The target is the PurQ subunit of phosphoribosylformylglycinamidine synthase, from bacteria.

Target sequence, numbered from its first residue: MSQPRALVLRAAGTNCERETAWTLEQAGAEAEILHVNELLGDPDRLLLFHLLAIPGGFSYGDDLGSGVVFANQLRTRLKTQIEKFIESGKLMLGICNGFQVLLRAGLLTGRDVFDDPPRATLAWNMSGRYEDRWVDLRIVSEKTPFVSGRKVVSYPVAHAEGRFVAPDDVLDELEQDQQVVFQYVDAGGRPTQDYPANPNGASRAIAGICSKTGQVLGLMPHPERNIRPFHHPEWTRKRDLPAEASAKAGDGFELFQNAVRRAGQLVS

Starting nanobody, the first reference, also numbered straight along the chain: QVQLVESGGGLVQAGGSLRLSCAASGFTDPILTMAWYRQAPGKEREWVAAINVENGNTKYADSVKGRFTISRDNAKNTVYLQMNSLKPEDTAVYYCYVKTYGDYWGQGTQVTVSA

Predicted complex (target, then binder):
């Protein structure tokens, strides 16, 4: 019933902010796009929102500039506000470049809100190439409210630095704490290191993780680019599906619906 | 302890060249990327060039493509920035950057390009 407020936070070079905002509105949120510098001018504005999304940024594979600066702004100049935001039970989402930003800020691997120094990152793809393809993903953990059901979904990827890397003890911790949310899978639904099903060589096929509370989710694939059935590359081959199935949202929309539903419970 | 030591900055006239170097030491985690950033007075720090340590691939900001070249000494953890055809708008403090699981910055070296 109550409409949660979603903030889509962009920096220089961000290119997915409109898609992300539109998707959040279709899911029932009131979405607002701000440049990070606008928020830095009045940081307490963050606390007016129930969901923060950091969309994908750089259409040409250059994540090193704005993403590093953006992550530093989060962990220093917005530190207090983000701590209050998370402590209030609110949600954060980082997609593609946004996942890079969340990891660099230490917002996914910490015992508390922030991990300092960060213990995991996204490195250049093992292939050395920009990857622009659809991948199949297993949802491994439901610790995060962003997902429901352990199933296989398909999202597109578009990145040059998508290879999740961390020391083995950090990887073990993430698995033990059910923080691994998405894994790249083969045709049999099994996690894989094989190209192109694992497009970047990510450790343990990790495509996305959540924080210890599940409130913060980061993933490399783009769920906002699969919100209608016709976004899927095999859409024409699915025309013998029941009419209501073919009219349903694509695999990625449920993630946003789940987020907006949970964020709506915070509106009082 | 981690150290990034930059050198090679200075004053040069437009059209000239400079070569920056950055020696990296004390890292216990694997180095994944080495890069150069710059910050002009009154502006935000901006990315200039990066090199992937694992495969040698390079990337450049549009403003420097064709004029700047990033390279690395394979035997050393030293990254270089060859800056050719320098322009007054290239005037900035240039920072060495190293990526492991975290982000590490040098102290910066001044490059001044006179008209």

Nobody measured binding here: the structures and the effects of every mutation were all computed by a prediction model.

## Round 1: Lys99Gln

The first mutation was Lys99Gln, in the binder's third loop, CDR3. Predicted affinity increased, and the variant became the reference. Lys99 had packed on the target's Thr121 and hydrogen-bonded to the backbone of target Leu122, but its positive charge sat close to target Arg104. Gln99 kept both contacts and added a hydrogen bond to Thr121. Binder Thr33 also gained a hydrogen bond to target Trp124. The likely benefit was the removal of two like charges from close quarters, with the polar contacts preserved.

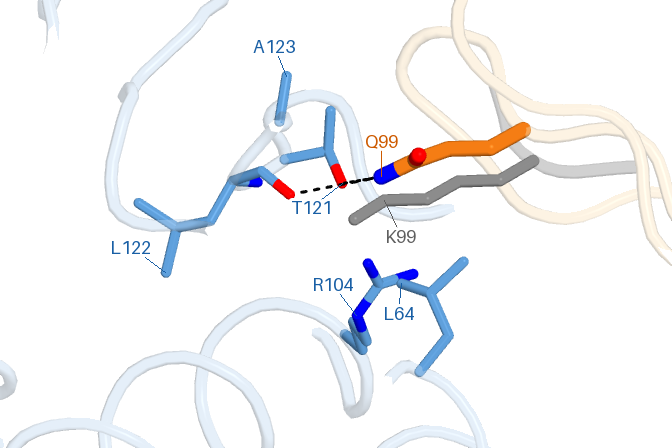
Close-up of Lys99Gln, with the old side chain in gray, the new one in orange and target residues Leu64, Arg104, Thr121, Leu122 and Ala123 in blue. The close-ups each come from a single predicted structure, whose polar contacts are dashed; the discussion ignores those that don't recur across predictions.

## Round 2: Leu32Phe/Ile51Phe/Tyr101Asn/Asp103Glu

This round combined Leu32Phe in CDR1, Ile51Phe in CDR2, and Tyr101Asn and Asp103Glu in CDR3. Predicted affinity decreased, so the reference stayed as it was. Phe32 packed on target Ala123, Arg163 and Val165, where Leu32 had made only slight contact. Glu103 kept the salt bridge that Asp103 had formed with target Arg104, and also reached Thr121. Phe51 lost a marginal touch on Trp124. Asn101 still lay against target Val165, Ala166 and Pro167 but no longer against Arg119. Losing the aromatic ring at 101 may have contributed, though the four mutations cannot be separated.

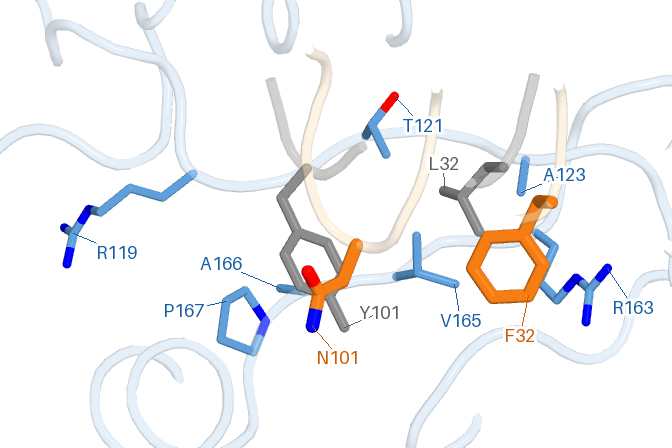
Close-up of Tyr101Asn and Leu32Phe, with target residues Arg119, Thr121, Ala123, Arg163, Val165, Ala166 and Pro167.

## Round 3: Gln99Asp

Position 99 in CDR3 changed again, this time by Gln99Asp. The model predicted a decrease in affinity, and the reference was kept. Gln99 had hydrogen-bonded to target Thr121 and to the backbone of target Leu122. Asp99 gave up both bonds and formed a salt bridge with target Arg104 instead. Binder Tyr37 also lost its packing on target Gly65. Since the binder's Asp103 already paired with Arg104, a second acid there probably added too little to repay the lost hydrogen bonds.

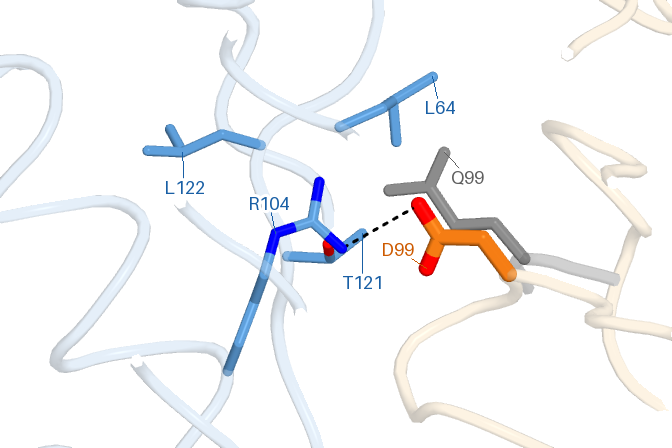
Close-up of Gln99Asp, with target residues Leu64, Arg104, Thr121 and Leu122.

## Round 4: Ile51Val

Ile51Val trimmed a side chain in CDR2. Predicted affinity was essentially unchanged, and the reference stood. Both Ile51 and Val51 made only marginal contact with target Trp124. The one other difference was that binder Trp47, a framework residue, no longer packed on target Gly65. Exchanging one small aliphatic side chain for another at the margin of the interface would be expected to matter little.

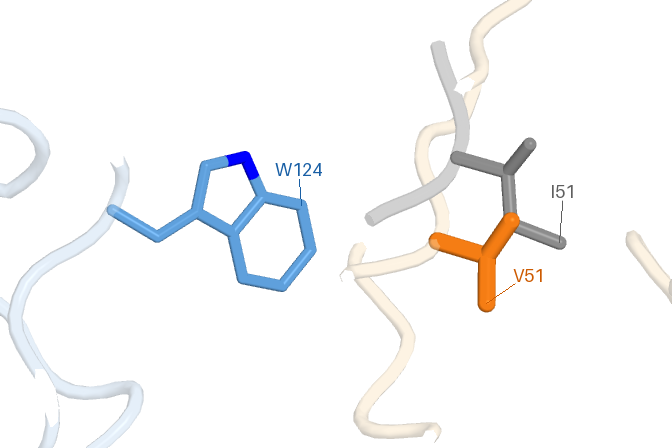
Close-up of Ile51Val, with target residue Trp124.

## Round 5: Gln99Glu

The mutation was Gln99Glu, which put an acid of glutamine's own length at position 99. Predicted affinity decreased sharply, leaving the reference in place. Glu99 formed a salt bridge with target Arg104 and kept the hydrogen bond to target Thr121, but the one to the backbone of Leu122 was gone. Thr33 lost its hydrogen bond to target Trp124, and Tyr37 its packing on Gly65. As with the aspartate, a negative charge seems to have been a poor exchange for glutamine's neutral hydrogen bonding. The contacts do not show why the glutamate fared so much worse than the aspartate.

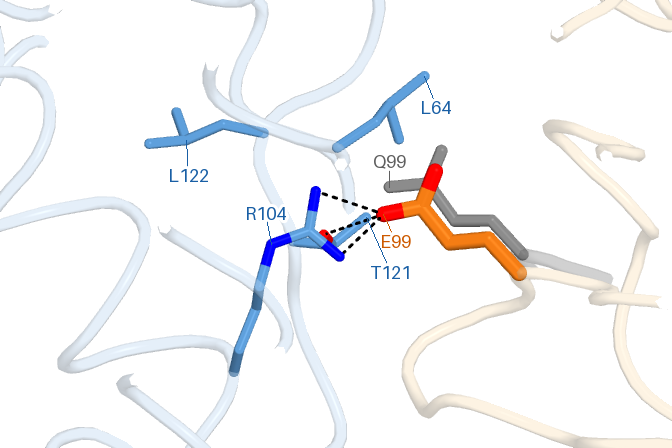
Close-up of Gln99Glu, with target residues Leu64, Arg104, Thr121 and Leu122.

## Round 6: Tyr101Asp

Tyr101Asp replaced a CDR3 aromatic with a small acid. A large decrease in predicted affinity followed, and the reference did not change. Tyr101 had packed on target Arg119, Val165, Ala166 and Pro167. For the variant, the model could not settle on a reliable arrangement of the two proteins, so no new contacts can be described. A plausible reason is that a short, charged side chain could not replace the broad ring against this largely apolar patch.

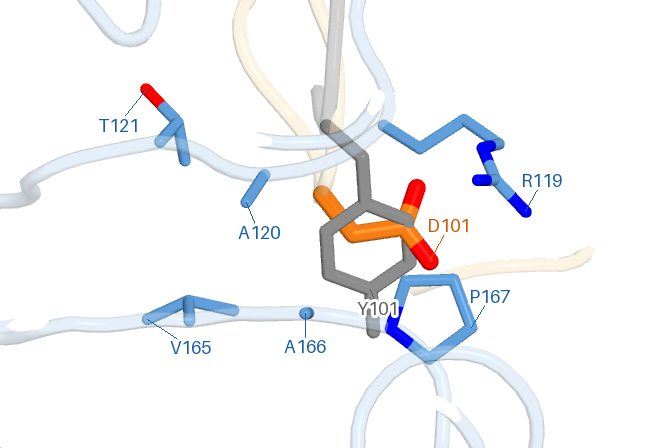
Close-up of Tyr101Asp, with target residues Arg119, Ala120, Thr121, Val165, Ala166 and Pro167.

## Round 7: Ile51Asp

Ile51Asp brought a charge to the CDR2 position tested earlier with valine. Predicted affinity stayed about the same, and the reference was retained. Ile51 had only grazed target Trp124, and Asp51 had no lasting contact with the target at all. Packing by binder Trp47 on target Gly65 and by binder Asn57 on Trp124 also disappeared. Position 51 probably lies too far out of the contact area for its chemistry to count for much.

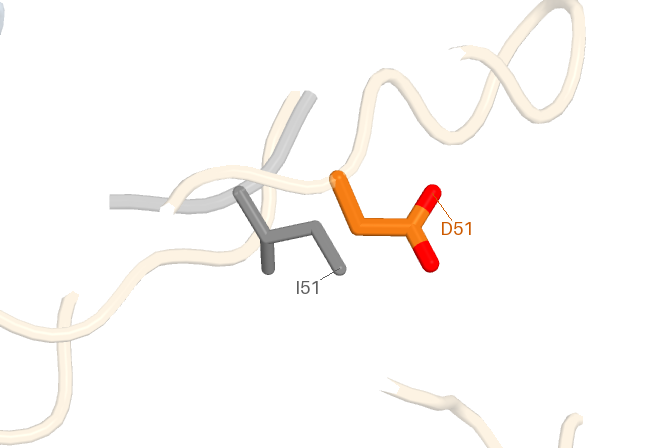
Close-up of Ile51Asp, with no target residue near enough to be drawn.

## Round 8: Leu32Tyr/Tyr101Lys/Gly102Leu/Asp103Arg

Four mutations arrived together: Leu32Tyr in CDR1, and Tyr101Lys, Gly102Leu and Asp103Arg in CDR3. Predicted affinity decreased greatly, and the reference held. In the reference, Tyr101 packed on target Arg119, Val165, Ala166 and Pro167, Asp103 formed a salt bridge with target Arg104, and Leu32 and Gly102 made only slight contacts. The variant had no dependable predicted placement, so its own contacts are unknown. Arg103 would have set a positive charge where a negative one had paired with Arg104, a likely problem, but the round cannot assign blame among the four.

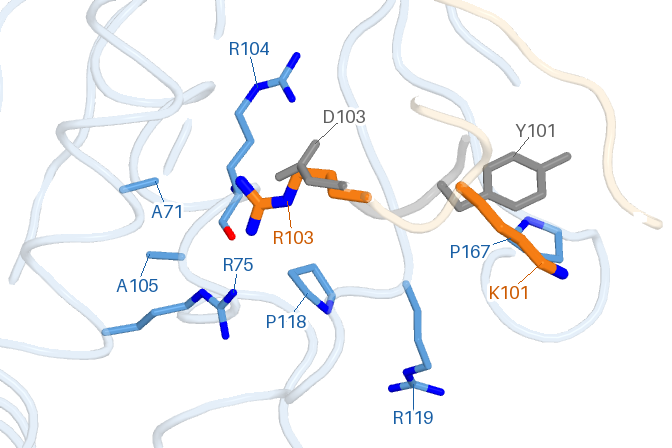
Close-up of Tyr101Lys and Asp103Arg, with the variant laid onto the earlier design's pose and target residues Ala71, Arg75, Arg104, Ala105, Pro118, Arg119 and Pro167.

## Round 9: Asn52Ser/Asn57Ala/Lys59Arg/Tyr104Trp

This set comprised Asn52Ser, Asn57Ala and Lys59Arg in CDR2, with Tyr104Trp in CDR3. Predicted affinity increased, and the combination became the reference. Ser52 and Ala57 still packed on target Trp124, as the asparagines had. Lys59 had packed on Trp124 and paired with target Glu161; Arg59 gave up that salt bridge, packed on Leu64 and Trp124, and hydrogen-bonded to the backbone of Gly128. Neither Tyr104 nor Trp104 held a steady contact with the target, and Thr33 lost its hydrogen bond to Trp124. Arginine's longer reach may have helped, but the gain belongs to the group.

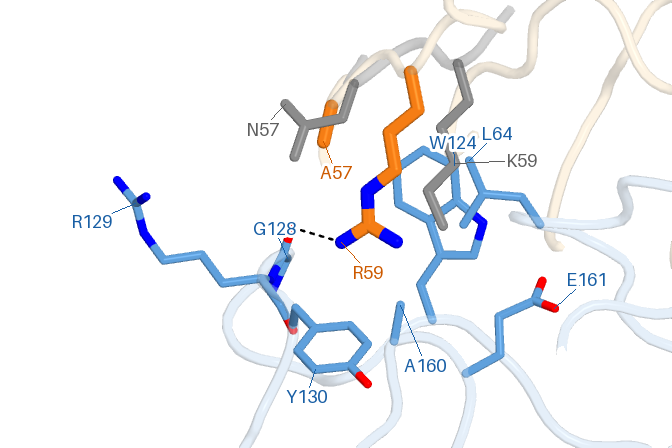
Close-up of Lys59Arg and Asn57Ala, with target residues Leu64, Trp124, Gly128, Arg129, Tyr130, Ala160 and Glu161.

## Round 10: Glu54Tyr

Glu54Tyr exchanged an acid in CDR2 for an aromatic. The result was a decrease in predicted affinity, and the reference remained. Glu54 had formed a salt bridge with target Arg163. Tyr54 packed on target Met126 instead, leaving that arginine without its partner. The new packing apparently did not make up for the lost pairing of opposite charges.

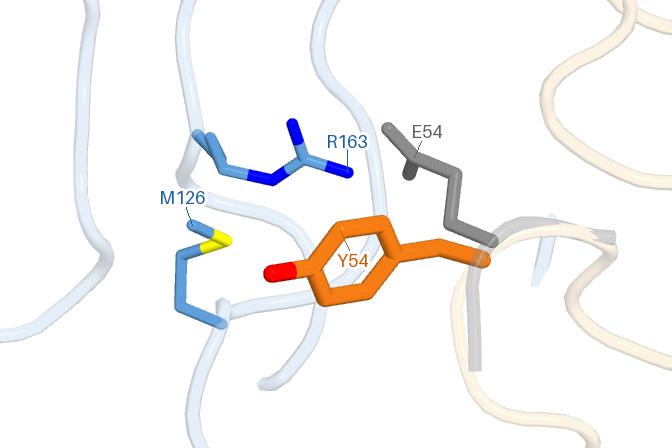
Close-up of Glu54Tyr, with target residues Met126 and Arg163.

## Round 11: Ser52His

In CDR2, Ser52His introduced a larger, ring-bearing side chain. Predicted affinity decreased, and the reference was unchanged. Ser52 had packed on target Trp124; His52 did the same and added a hydrogen bond to target Arg163. On contacts alone the variant looked at least as good, so they do not explain the result.

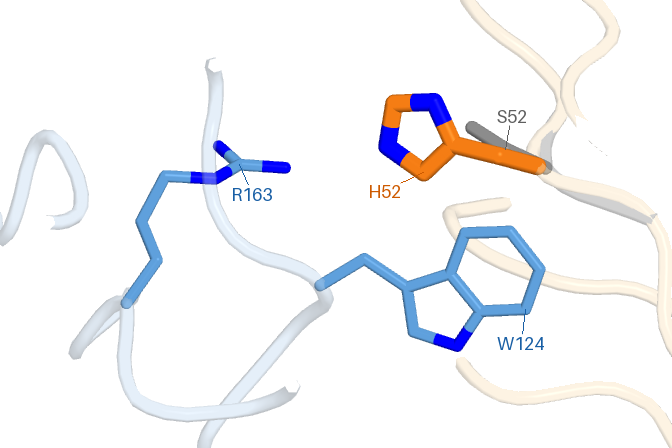
Close-up of Ser52His, with target residues Trp124 and Arg163.

## Round 12: Tyr97Trp

Tyr97Trp swapped one aromatic for another in CDR3. There was no real change in predicted affinity, and the reference was kept. Tyr97 had packed on target Val68 and hydrogen-bonded to target Arg104. Trp97 preserved the packing but not the hydrogen bond. That bond may have been dispensable because Asp103 of the binder already engaged Arg104.

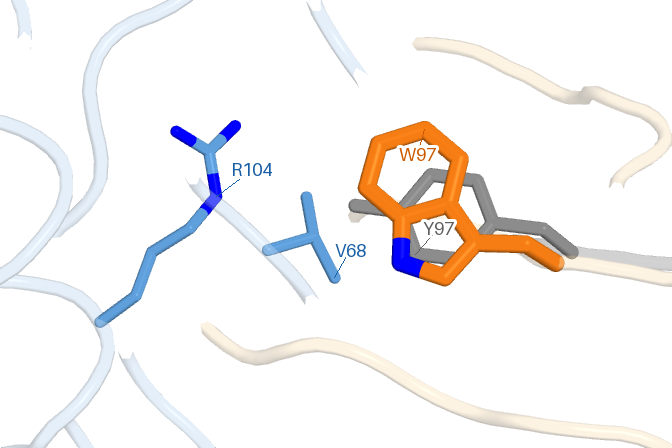
Close-up of Tyr97Trp, with target residues Val68 and Arg104.

## Round 13: Arg59Trp

Arg59Trp placed a flat, uncharged aromatic in CDR2. Predicted affinity decreased, so the reference carried on. Trp59 still packed on target Trp124 and hydrogen-bonded to the backbone of Gly128, but it lost Leu64, and the whole binder shifted on the target. Tyr37 and Trp47 of the binder picked up packing on target Leu64, Tyr60 and Gly61, while Ser52 and Ala57 came away from Trp124. The bulky ring may have forced that shift, at the expense of the CDR2 contacts around it.

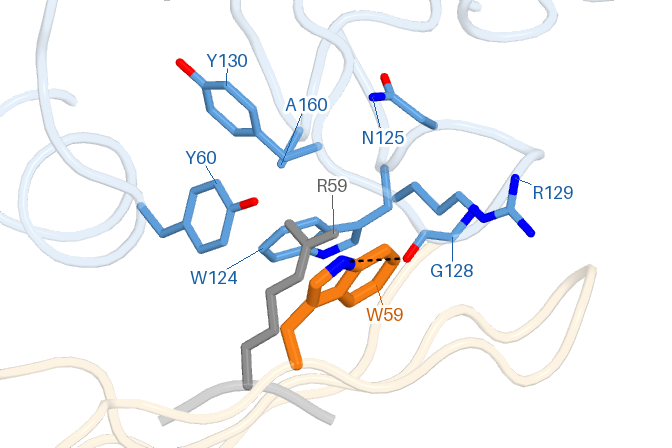
Close-up of Arg59Trp, with target residues Tyr60, Trp124, Asn125, Gly128, Arg129, Tyr130 and Ala160.

## Round 14: Asn55Leu

Asn55Leu put an apolar side chain in CDR2. Predicted affinity increased, and the variant became the reference. Asn55 had made only slight contact with target Met126, whereas Leu55 packed on both Met126 and Trp124. Binder Tyr37 also gained a hydrogen bond to the backbone of target Gly65. An apolar side chain probably suited these two large, mostly apolar neighbors better than a polar amide.

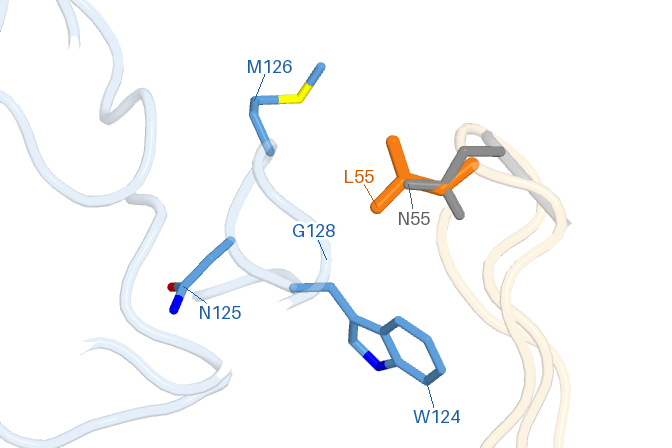
Close-up of Asn55Leu, with target residues Trp124, Asn125, Met126 and Gly128.

## Round 15: Leu32Phe/Thr33Ile/Ser52Met/Glu54Ile

The mutations were Leu32Phe and Thr33Ile in CDR1, with Ser52Met and Glu54Ile in CDR2. Predicted affinity decreased by a large margin, and the reference stayed. Phe32 packed on target Thr121, Ala123 and Val165, Ile33 on Trp124, and Met52 on Trp124 and Met126. Against these gains, Ile54 lost the salt bridge to target Arg163, and binder Leu55 and Ala57 lost their packing on Trp124. The missing charge pair is a likely contributor, in line with the earlier tyrosine at 54, but the four mutations were not tested apart.

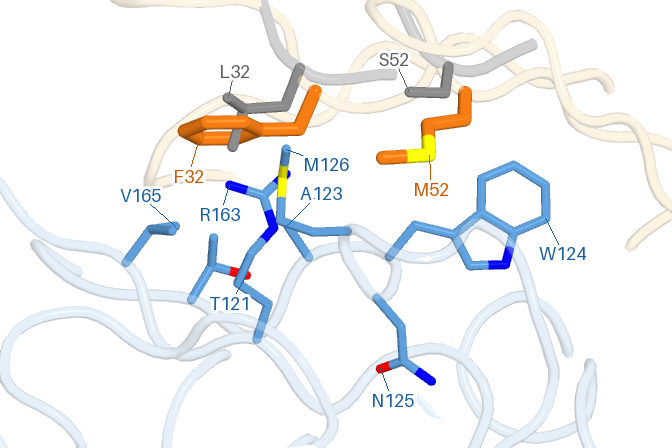
Close-up of Leu32Phe and Ser52Met, with target residues Thr121, Ala123, Trp124, Asn125, Met126, Arg163 and Val165.

## The final design

The best design was the variant from round 14, with Asn52Ser, Asn55Leu, Asn57Ala, Lys59Arg, Lys99Gln and Tyr104Trp relative to the start. Its predicted affinity was far higher than the starting nanobody's.

Final sequence: QVQLVESGGGLVQAGGSLRLSCAASGFTDPILTMAWYRQAPGKEREWVAAISVELGATRYADSVKGRFTISRDNAKNTVYLQMNSLKPEDTAVYYCYVQTYGDWWGQGTQVTVSA

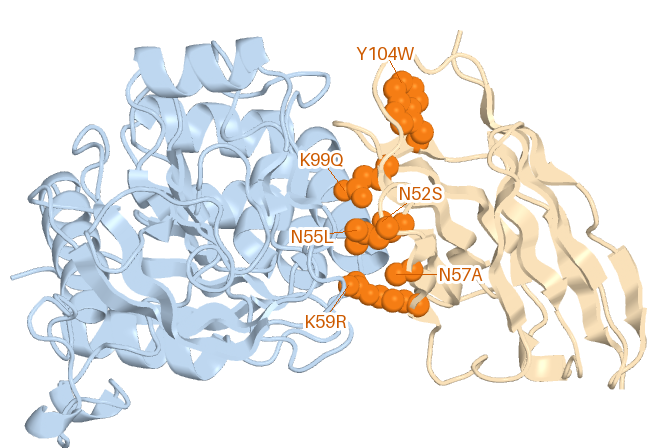
The whole final complex, with the target in pale blue, the binder in pale orange and the side chains that differ from the start as orange spheres.

## What this target wants from a binder

The predictions favored a binder that matched two target arginines with acids and covered the apolar surface between and beside them. Asp103 answered Arg104, and Glu54 answered Arg163. Replacing Glu54 with tyrosine alone was predicted to weaken binding; at 103, the evidence against arginine came only from a combined round.

Position 99 called for a neutral side chain able to hydrogen-bond with Thr121 and the backbone of Leu122. Glutamine was predicted to be better than lysine, aspartate or glutamate, so extra charge is best avoided there. Position 101 favored tyrosine against Arg119, Val165, Ala166 and Pro167. Aspartate alone was strongly disfavored, while asparagine and lysine failed only in company.

Around Trp124, CDR2 did best with leucine at 55 and small side chains at 52 and 57, although the serine and alanine were adopted as part of a group. Histidine at 52 was disfavored for reasons the contacts leave open. Arginine at 59 was preferred to tryptophan, but its advantage over lysine was never isolated.

Positions 51 and 97 tolerated the single changes tried, which makes them poor places to look for large gains. The CDR1 changes at 32 and 33 appeared only in unsuccessful combinations, so their separate effects remain unknown.